# Tuning a helical minibinder against an SRPBCC domain protein

The target, an SRPBCC domain-containing protein from Nocardiaceae: MSNREFTLVRIFDAPRDLVFRAWIEPEQIAEWAGPQGFTTRRDSIVAEPVPGGRYESIMVSDADGTEYRSAGVFREIVEPERLVFTWGDPTGDGGPEHDSVITVTFTDAGNGKTALNFHLLAPGPLSPDDSAAHGWGQSLDRLARTVAKG

The starting binder, 73 residues long: SEVAMRALVKVTKMLLEKLAKAARRIVALLEKIAKKGGKMTEEDRQDLENKTKYYKNVAEQLVYFLKEWAKSQ

In silico complex, binder last:
């Protein structure tokens, strides 16, 4: 039950509106989404940032070209402070109710910086090796580099 | 710097509230086991391990946040 969730916190050298937009603008998503060693295909990204809108992408292993699809729906969008969406493997069982629920909150940290809180609640037990937390942590570190450019 | 201090307080409070909730869930499990005569099942042991793992995760993120905030000043 409680191994179904984790939280990550990061401080970004960018204002909230820029960090928030990086989650919903396909050109920016393509720059940061995915753990180290993966590239998210720009042409695969769907981001319809309204409640019930589609949120989808394909990441590709840099090593061997294997494709990994992820899909979900937006549930809550309060720009620039809060984003809630479902996220999972669209080839798996059921729809969004059987996916993870991700909540991202963005707090103005002053001096052009943002404090980001990431929470994931999975529909079942997460791997005991913490691979999901590590992978999302790597993606958030890429996001930090992406938004610091501008 | 006033905005930065407000953010520090707000985020720290949020994470401490998550920690308190995680701790209460551990206590609730232990009370449930006590009501059953203190006999832990394998499911109870796994549940306790999982709840303490989330508590540790949130505690680690709080420490990380405070260190990164201090470096950003």
């Amino acid at each position: 039950m409680s191994n179904r969730e984790f939280t990550l916190v990061r401080i970004f050298d960018a204002p909230r509106d820029l960090v928030f937009r990086a989650w919903i603008e396909p050109e920016q998503i393509a720059e940061w989404a995915g753990p180290q060693g993966f590239t998210t295909r720009r042409d695969s990204i769907v981001a319809e940032p309204v409640p019930g809108g589609r949120y989808e992408s394909i990441m590709v292993s840099d090593a061997d070209g294997t494709e990994y699809r992820s899909a979900g729906v937006f549930r809550e969008i309060v720009e620039p402070e809060r984003l809630v969406f479902t996220w999972g493997d669209p080839t798996g069982d059921g729809g969004p109710e059987h996916d993870s629920v991700i909540t991202v909150t963005f707090t103005d940290a002053g001096n052009g910086k943002t404090a980001l809180n990431f929470h994931l609640l999975a529909p079942g037990p997460l791997s005991p090796d913490d691979s999901a937390a590590h992978g999302w942590g790597q993606s958030l570190d890429r996001l930090a580099r992406t938004v610091a450019k501008g | 710097s006033e905005v930065a201090m407000r953010a520090l307080v707000k985020v720290t409070k949020m994470l401490l509230e998550k920690l308190a909730k995680a701790a209460r869930r551990i206590v609730a499990l232990l009370e449930k086991i006590a009501k059953k005569g203190g006999k832990m099942t394998e499911e109870d042991r796994q549940d306790l391990e999982n709840k303490t793992k989330y508590y540790k995760n949130v505690a680690e993120q709080l420490v990380y946040f405070l260190k990164e905030w201090a470096k950003s000043q």

The site is a patch of beta strands. Binder helix 2 runs along the target's N-terminal strand, where binder N57 and Q61 hydrogen-bond to the backbone and Y54 and F65 add aromatic packing. Helix 1 reaches across to target T107, A109, G110 and N117.

All structures and binding effects here are computed; none are measured. Each round mutates the working design, the best binder so far, and is judged against it. Residues belong to the binder unless marked as the target's.

## Round 1

Problem: Are M to N at position 14, N to F at 57 and F to W at 65 neutral for binding?

Solution: No, they are predicted to be very detrimental, and no reliable pose emerges. Phenylalanine cannot reproduce N57's hydrogen bond to the target T7 backbone, though altered packing at 14 and 65 may also matter.

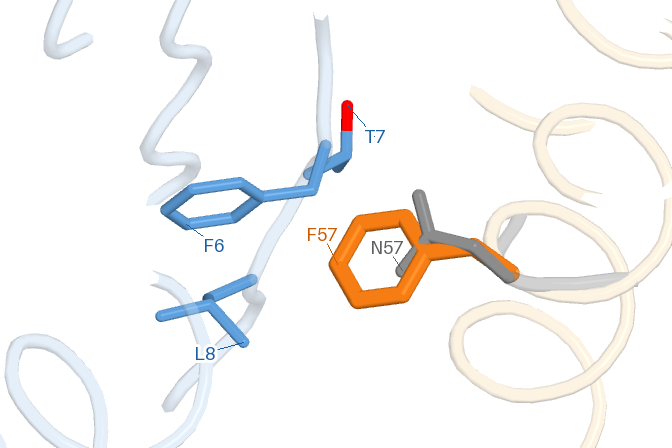
N to F at 57, overlaid on the earlier pose, with the old side chain gray, the new orange, and target F6, T7 and L8 blue. These views use one predicted model apiece and draw its polar contacts as dashes; the text follows the consensus of the predictions, so the two can differ.

## Round 2

Problem: Do N to V at positions 50 and 57 and Q to M at 61 disrupt association?

Solution: Yes, modelled association is badly disrupted, leaving the binder's placement uncertain. Three amides become nonpolar, probably sacrificing both hydrogen bonds to the target strand's backbone.

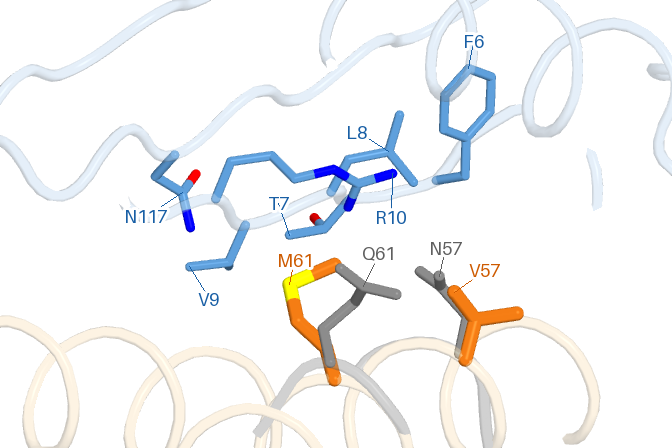
Q to M at 61 and N to V at 57, overlaid on the earlier pose along target F6 to R10.

## Round 3

Problem: Should R to M at position 24 go into affinity maturation?

Solution: It's optional; predicted binding seems unaffected. Neither side chain makes lasting contact with the target, and R24 stays.

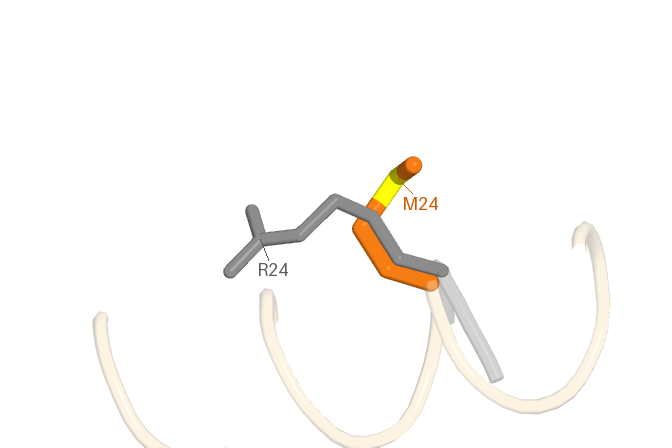
R to M at 24, with no target residue close enough to draw.

## Round 4

Problem: Would K to A at position 53 hurt the binder's grip?

Solution: No, the predicted grip improves, and A53 joins the working design. Lysine's salt bridge with target D130 and hydrogen bond to the target P128 backbone vanish. Among other shifts, D47 now rests against target S2 and N50 hydrogen-bonds to it. Removing the long side chain may let the helix settle better.

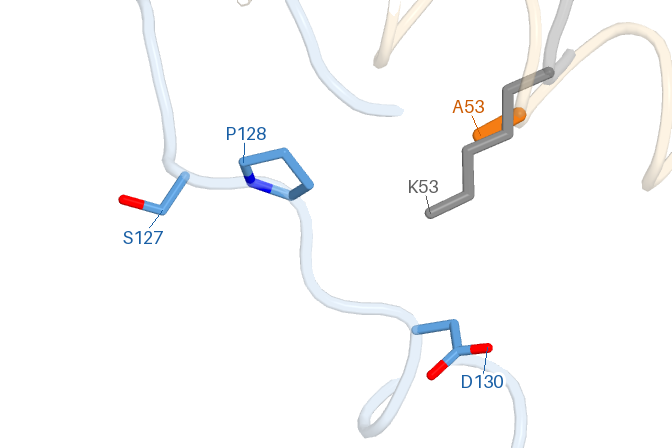
K to A at 53, near target S127, P128 and D130.

## Round 5

Problem: Are E to D at position 43, Y to E at 54 and Y to F at 64 neutral changes?

Solution: No, computed binding is far worse, with no dependable pose. One suspect is position 54, where a ring lying against target E5 and F6 becomes a carboxylate that E5 could repel.

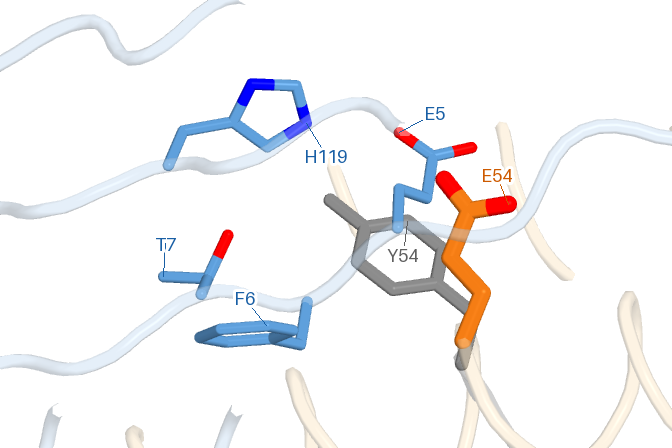
Y to E at 54, overlaid on the earlier pose beside target E5, F6, T7 and H119.

## Round 6

Problem: Does W to F at position 69 disrupt association?

Solution: No, predicted association is essentially unaffected. Phenylalanine nestles against target I11, which tryptophan only grazes, but the extra hydrophobic contact brings no clear benefit. The working design is unchanged.

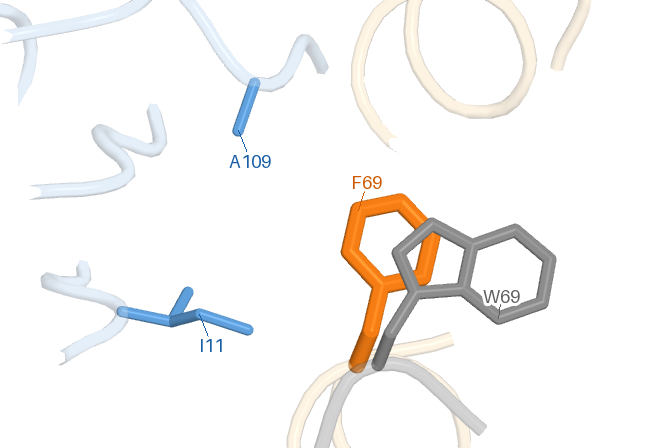
W to F at 69, near target I11 and A109.

## Round 7

Problem: Should Q to M at position 46, E to L at 49 and Y to Q at 54 go forward?

Solution: No; they seem to undermine predicted binding. Positions 46 and 49 hardly engage the target either way. Q54 turns to target N3, abandoning tyrosine's contacts with target E5, F6 and T7, so the missing ring is the likeliest cause.

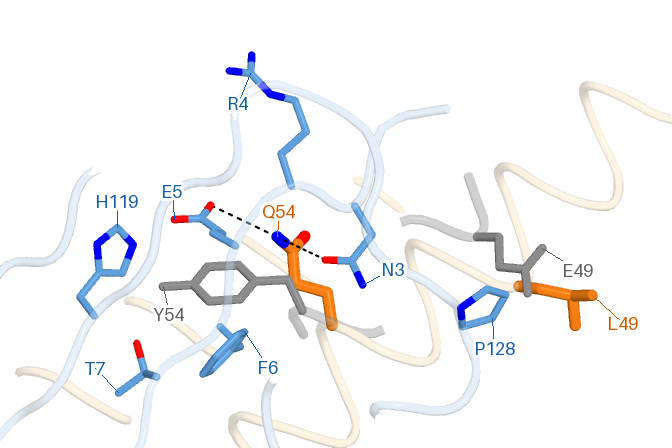
Y to Q at 54 and E to L at 49, near target N3 to T7, H119 and P128.

## Round 8

Problem: Would Q to W at position 46, Y to I at 54 and Q to L at 61 hurt the grip?

Solution: Yes, binding is expected to weaken sharply, and the binder cannot be placed with confidence. The Y54 ring and the Q61 amide that bonds to the target V9 backbone both disappear; either loss could matter.

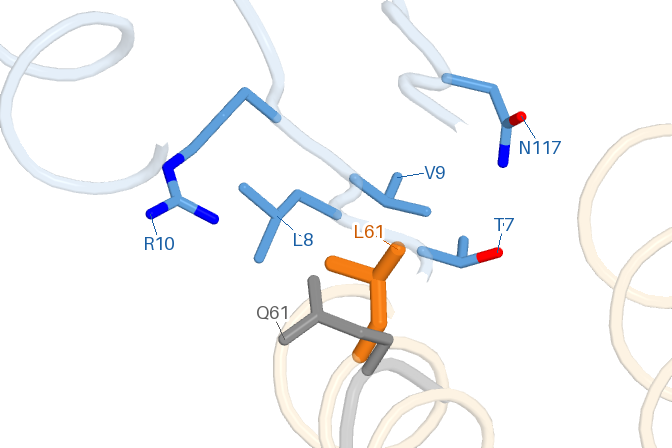
Q to L at 61, overlaid on the earlier pose beside target T7 to R10.

## Round 9

Problem: Are R to E at position 25, Q to E at 46 and K to R at 67 neutral for binding?

Solution: No, they are predicted to be beneficial, and all three are kept. The contacts don't explain why. A salt bridge with target E5 becomes a like-charge pairing at 25, E46 merely brushes target S2, and R67 has no stable target partner. Y54 also loses its hydrogen bond to target T7, suggesting that bond is dispensable.

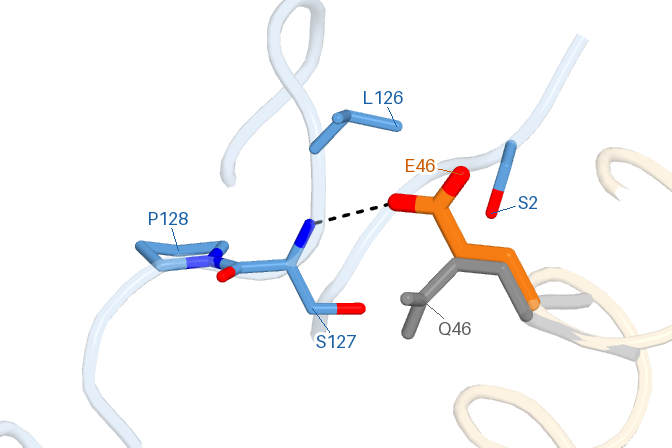
Q to E at 46, near target S2 and L126 to P128.

## Round 10

Problem: Does N to V at position 57 disrupt association?

Solution: Yes, predicted association suffers severely, and no trustworthy pose remains. This mutation isolates N57, which lies against target F6 and hydrogen-bonds to the target T7 backbone. Valine's side chain cannot make that bond, and its branching suits helices poorly; both may contribute.

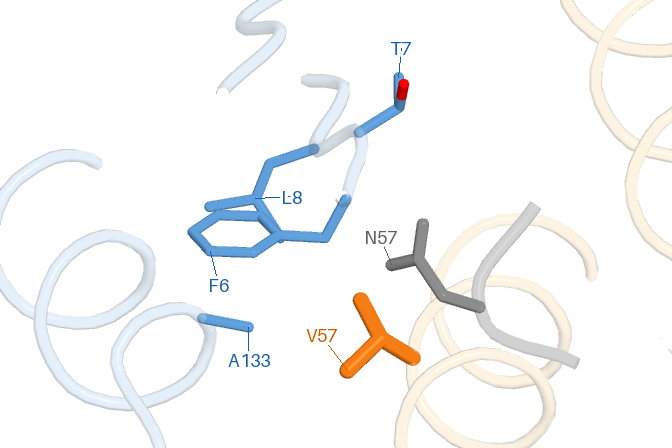
N to V at 57, near target F6, T7, L8 and A133.

## Round 11

Problem: Should K to S at position 18, T to S at 41 and W to F at 69 be adopted?

Solution: Yes; they seem to boost computed binding and enter the working design. F69 meets target I11, S18 drops lysine's glancing contacts, and loop residue 41 stays off the interface. M14 also gains contact with target T105. Since F69 alone is neutral in round 6, the benefit may involve the serines or the combination.

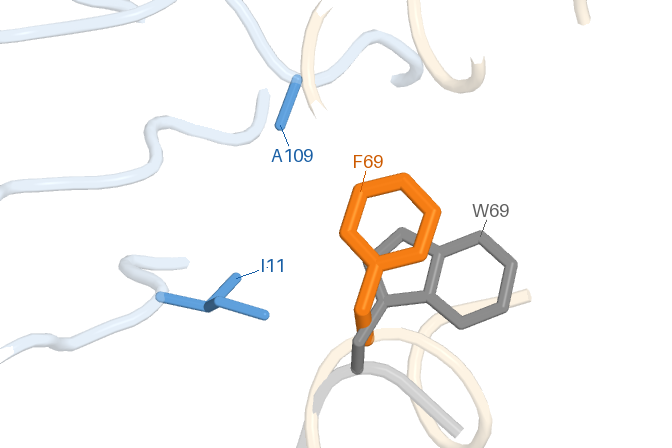
W to F at 69, beside target I11 and A109.

## Round 12

Problem: Would E to S at position 46, Q to I at 61 and S to Q at 72 loosen the grip?

Solution: Yes, modelled binding is much weaker, without a convincing pose. Isoleucine cannot supply Q61's hydrogen bond to the target backbone, a plausible cause, although enlarging S72 beside target K113 could also interfere.

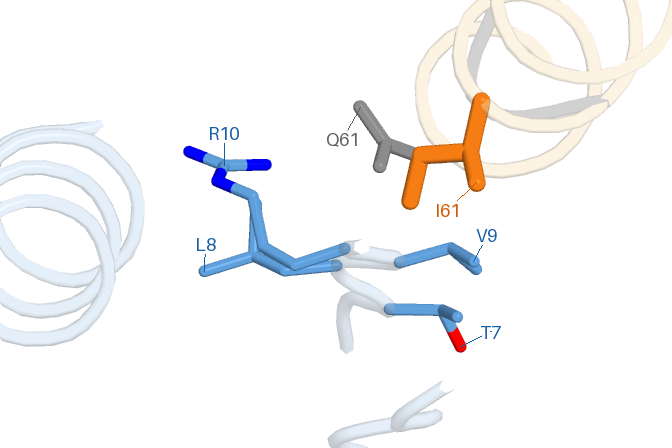
Q to I at 61, overlaid on the earlier pose beside target T7 to R10.

## Round 13

Problem: Are V to K at position 3, N to Y at 50 and N to H at 57 neutral changes?

Solution: No, they are predicted to be highly detrimental, even though K3 gains a salt bridge with target D108 and H57 keeps the backbone bond. Y50 trades a hydrogen bond to target S2 for packing against target M1 and N3, while E43 loses its bond to target M1. Bulk near the target's N-terminus may be unwelcome, but the cause isn't isolated.

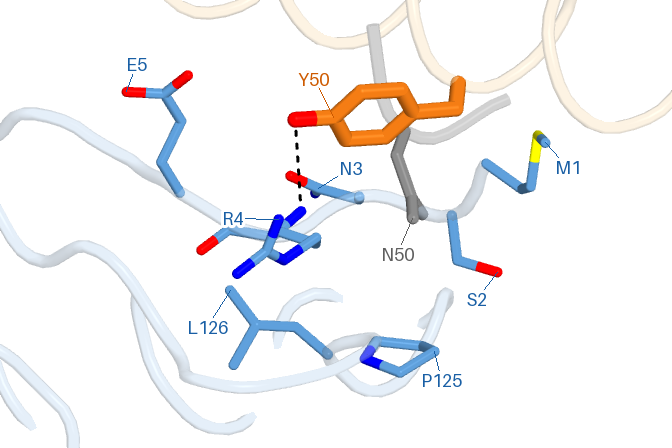
N to Y at 50, near target M1 to E5.

## Round 14

Problem: Do Q to W at position 61, Y to E at 64 and F to W at 65 disrupt association?

Solution: Yes, computed association falls steeply, and the pose is unresolved. Two tryptophans may crowd the target strand from T7 to I11, and Q61's bonding amide is gone.

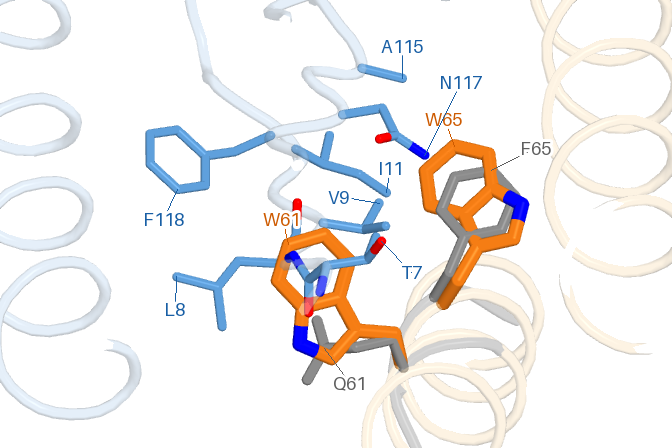
Q to W at 61 and F to W at 65, overlaid on the earlier pose near target T7, L8, V9 and I11.

## Round 15

Problem: Should V to T at position 3, S to T at 41 and Q to F at 61 go forward?

Solution: No; they greatly undermine predicted binding and leave no clear pose. The threonines are modest changes in size, so suspicion falls on replacing Q61's amide with a nonpolar ring.

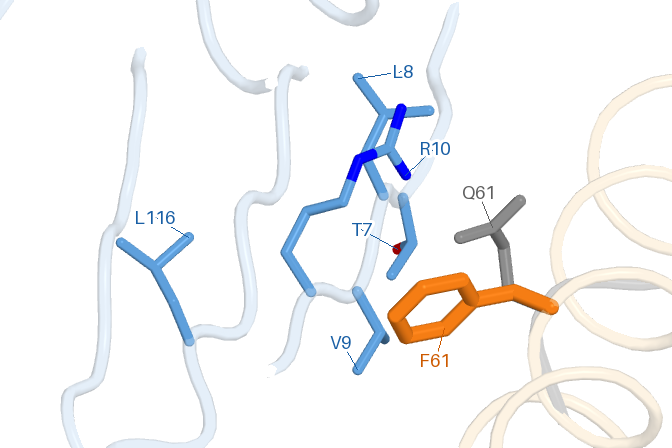
Q to F at 61, overlaid on the earlier pose beside target T7 to R10.

## Round 16

Problem: Would A to E at position 34 hurt the grip?

Solution: No, binding is expected to hold steady. Neither residue consistently touches the target, and A34 stays.

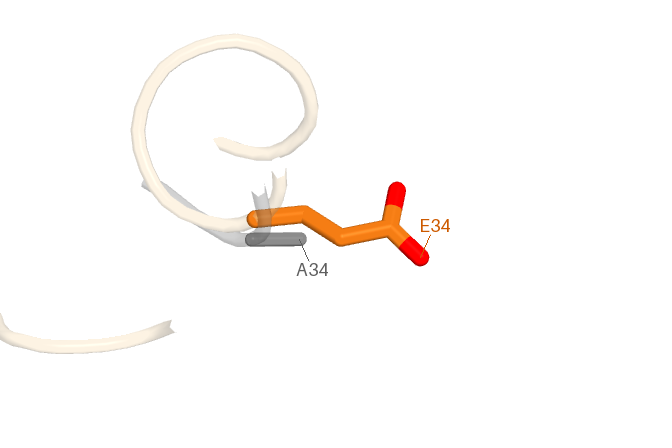
A to E at 34, with no target residue close enough to draw.

## Round 17

Problem: Are L to I at position 15, D to Q at 47 and N to L at 57 neutral for binding?

Solution: No, predicted binding is far poorer. I15, Q47 and L57 still touch target V9, S2 and F6 respectively, but the bond to the target T7 backbone is lost. Packing alone appears insufficient at 57.

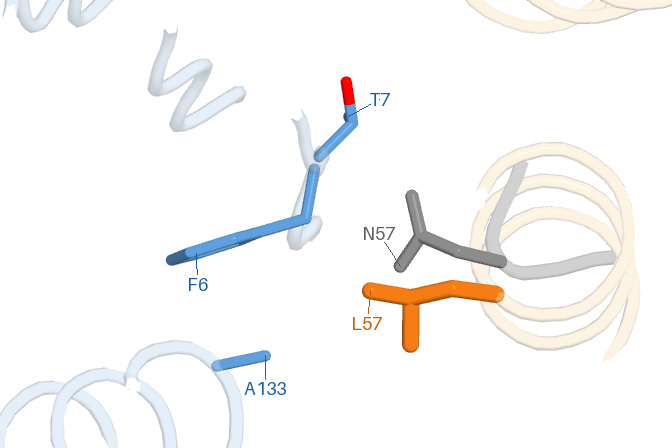
N to L at 57, near target F6, T7 and A133.

## Round 18

Problem: Do A to Y at position 4, D to Q at 47 and F to L at 69 disrupt association?

Solution: Yes, modelled association is strongly disrupted, despite Q47's new hydrogen bond to the target M1 backbone. L69 loses hold of target I11, Y4 only skims the surface, and helix 1 loses contacts with target D108 and T105. The combined packing losses may be responsible.

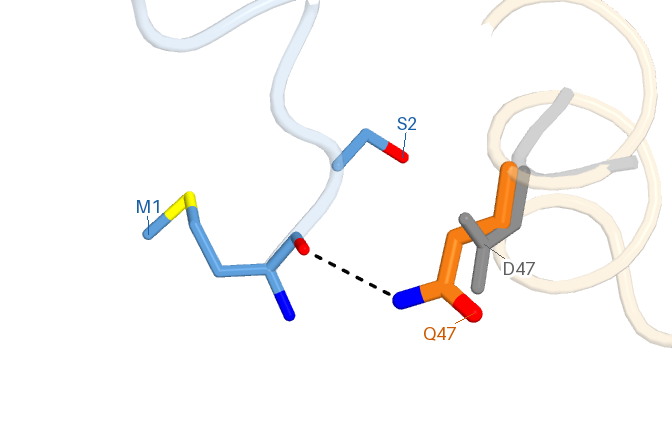
D to Q at 47, near target M1 and S2.

## What this target wants

The best design comes from round 11: SEVAMRALVKVTKMLLESLAKAAREIVALLEKIAKKGGKMSEEDREDLENKTAYYKNVAEQLVYFLREFAKSQ

It carries S18, E25, S41, E46, A53, R67 and F69, and is predicted to bind far better than the start, with a confidently modelled interface.

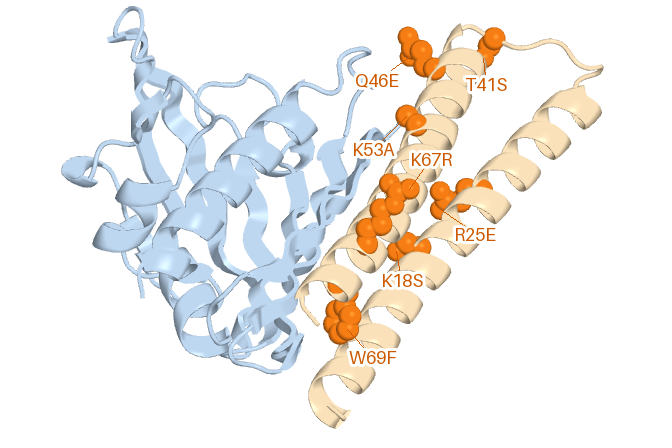
The final complex, with the target pale blue, the binder pale orange and side chains that differ from the start as orange spheres.

The predictions favor amides that hydrogen-bond to the target strand's backbone: N57 to target T7 and Q61 to target V9. Every variant replacing either fares far worse, although only 57 is tested alone.

Around them, the predictions favor aromatic packing: Y54 against target E5, F6 and H119, F65 against target V9 and I11, and F69 against target I11. Nonpolar V3, A7, V11, M14 and L15 form helix 1's contact face, while polar E43, D47 and N50 meet the target's N-terminus.

Salt bridges look less valuable: alanine beats lysine at 53, and the bridge at 25 appears expendable. The changes to avoid are nonpolar or bulky replacements at 57 and 61 and, more tentatively, losing the rings at 54 and 69 or enlarging N50.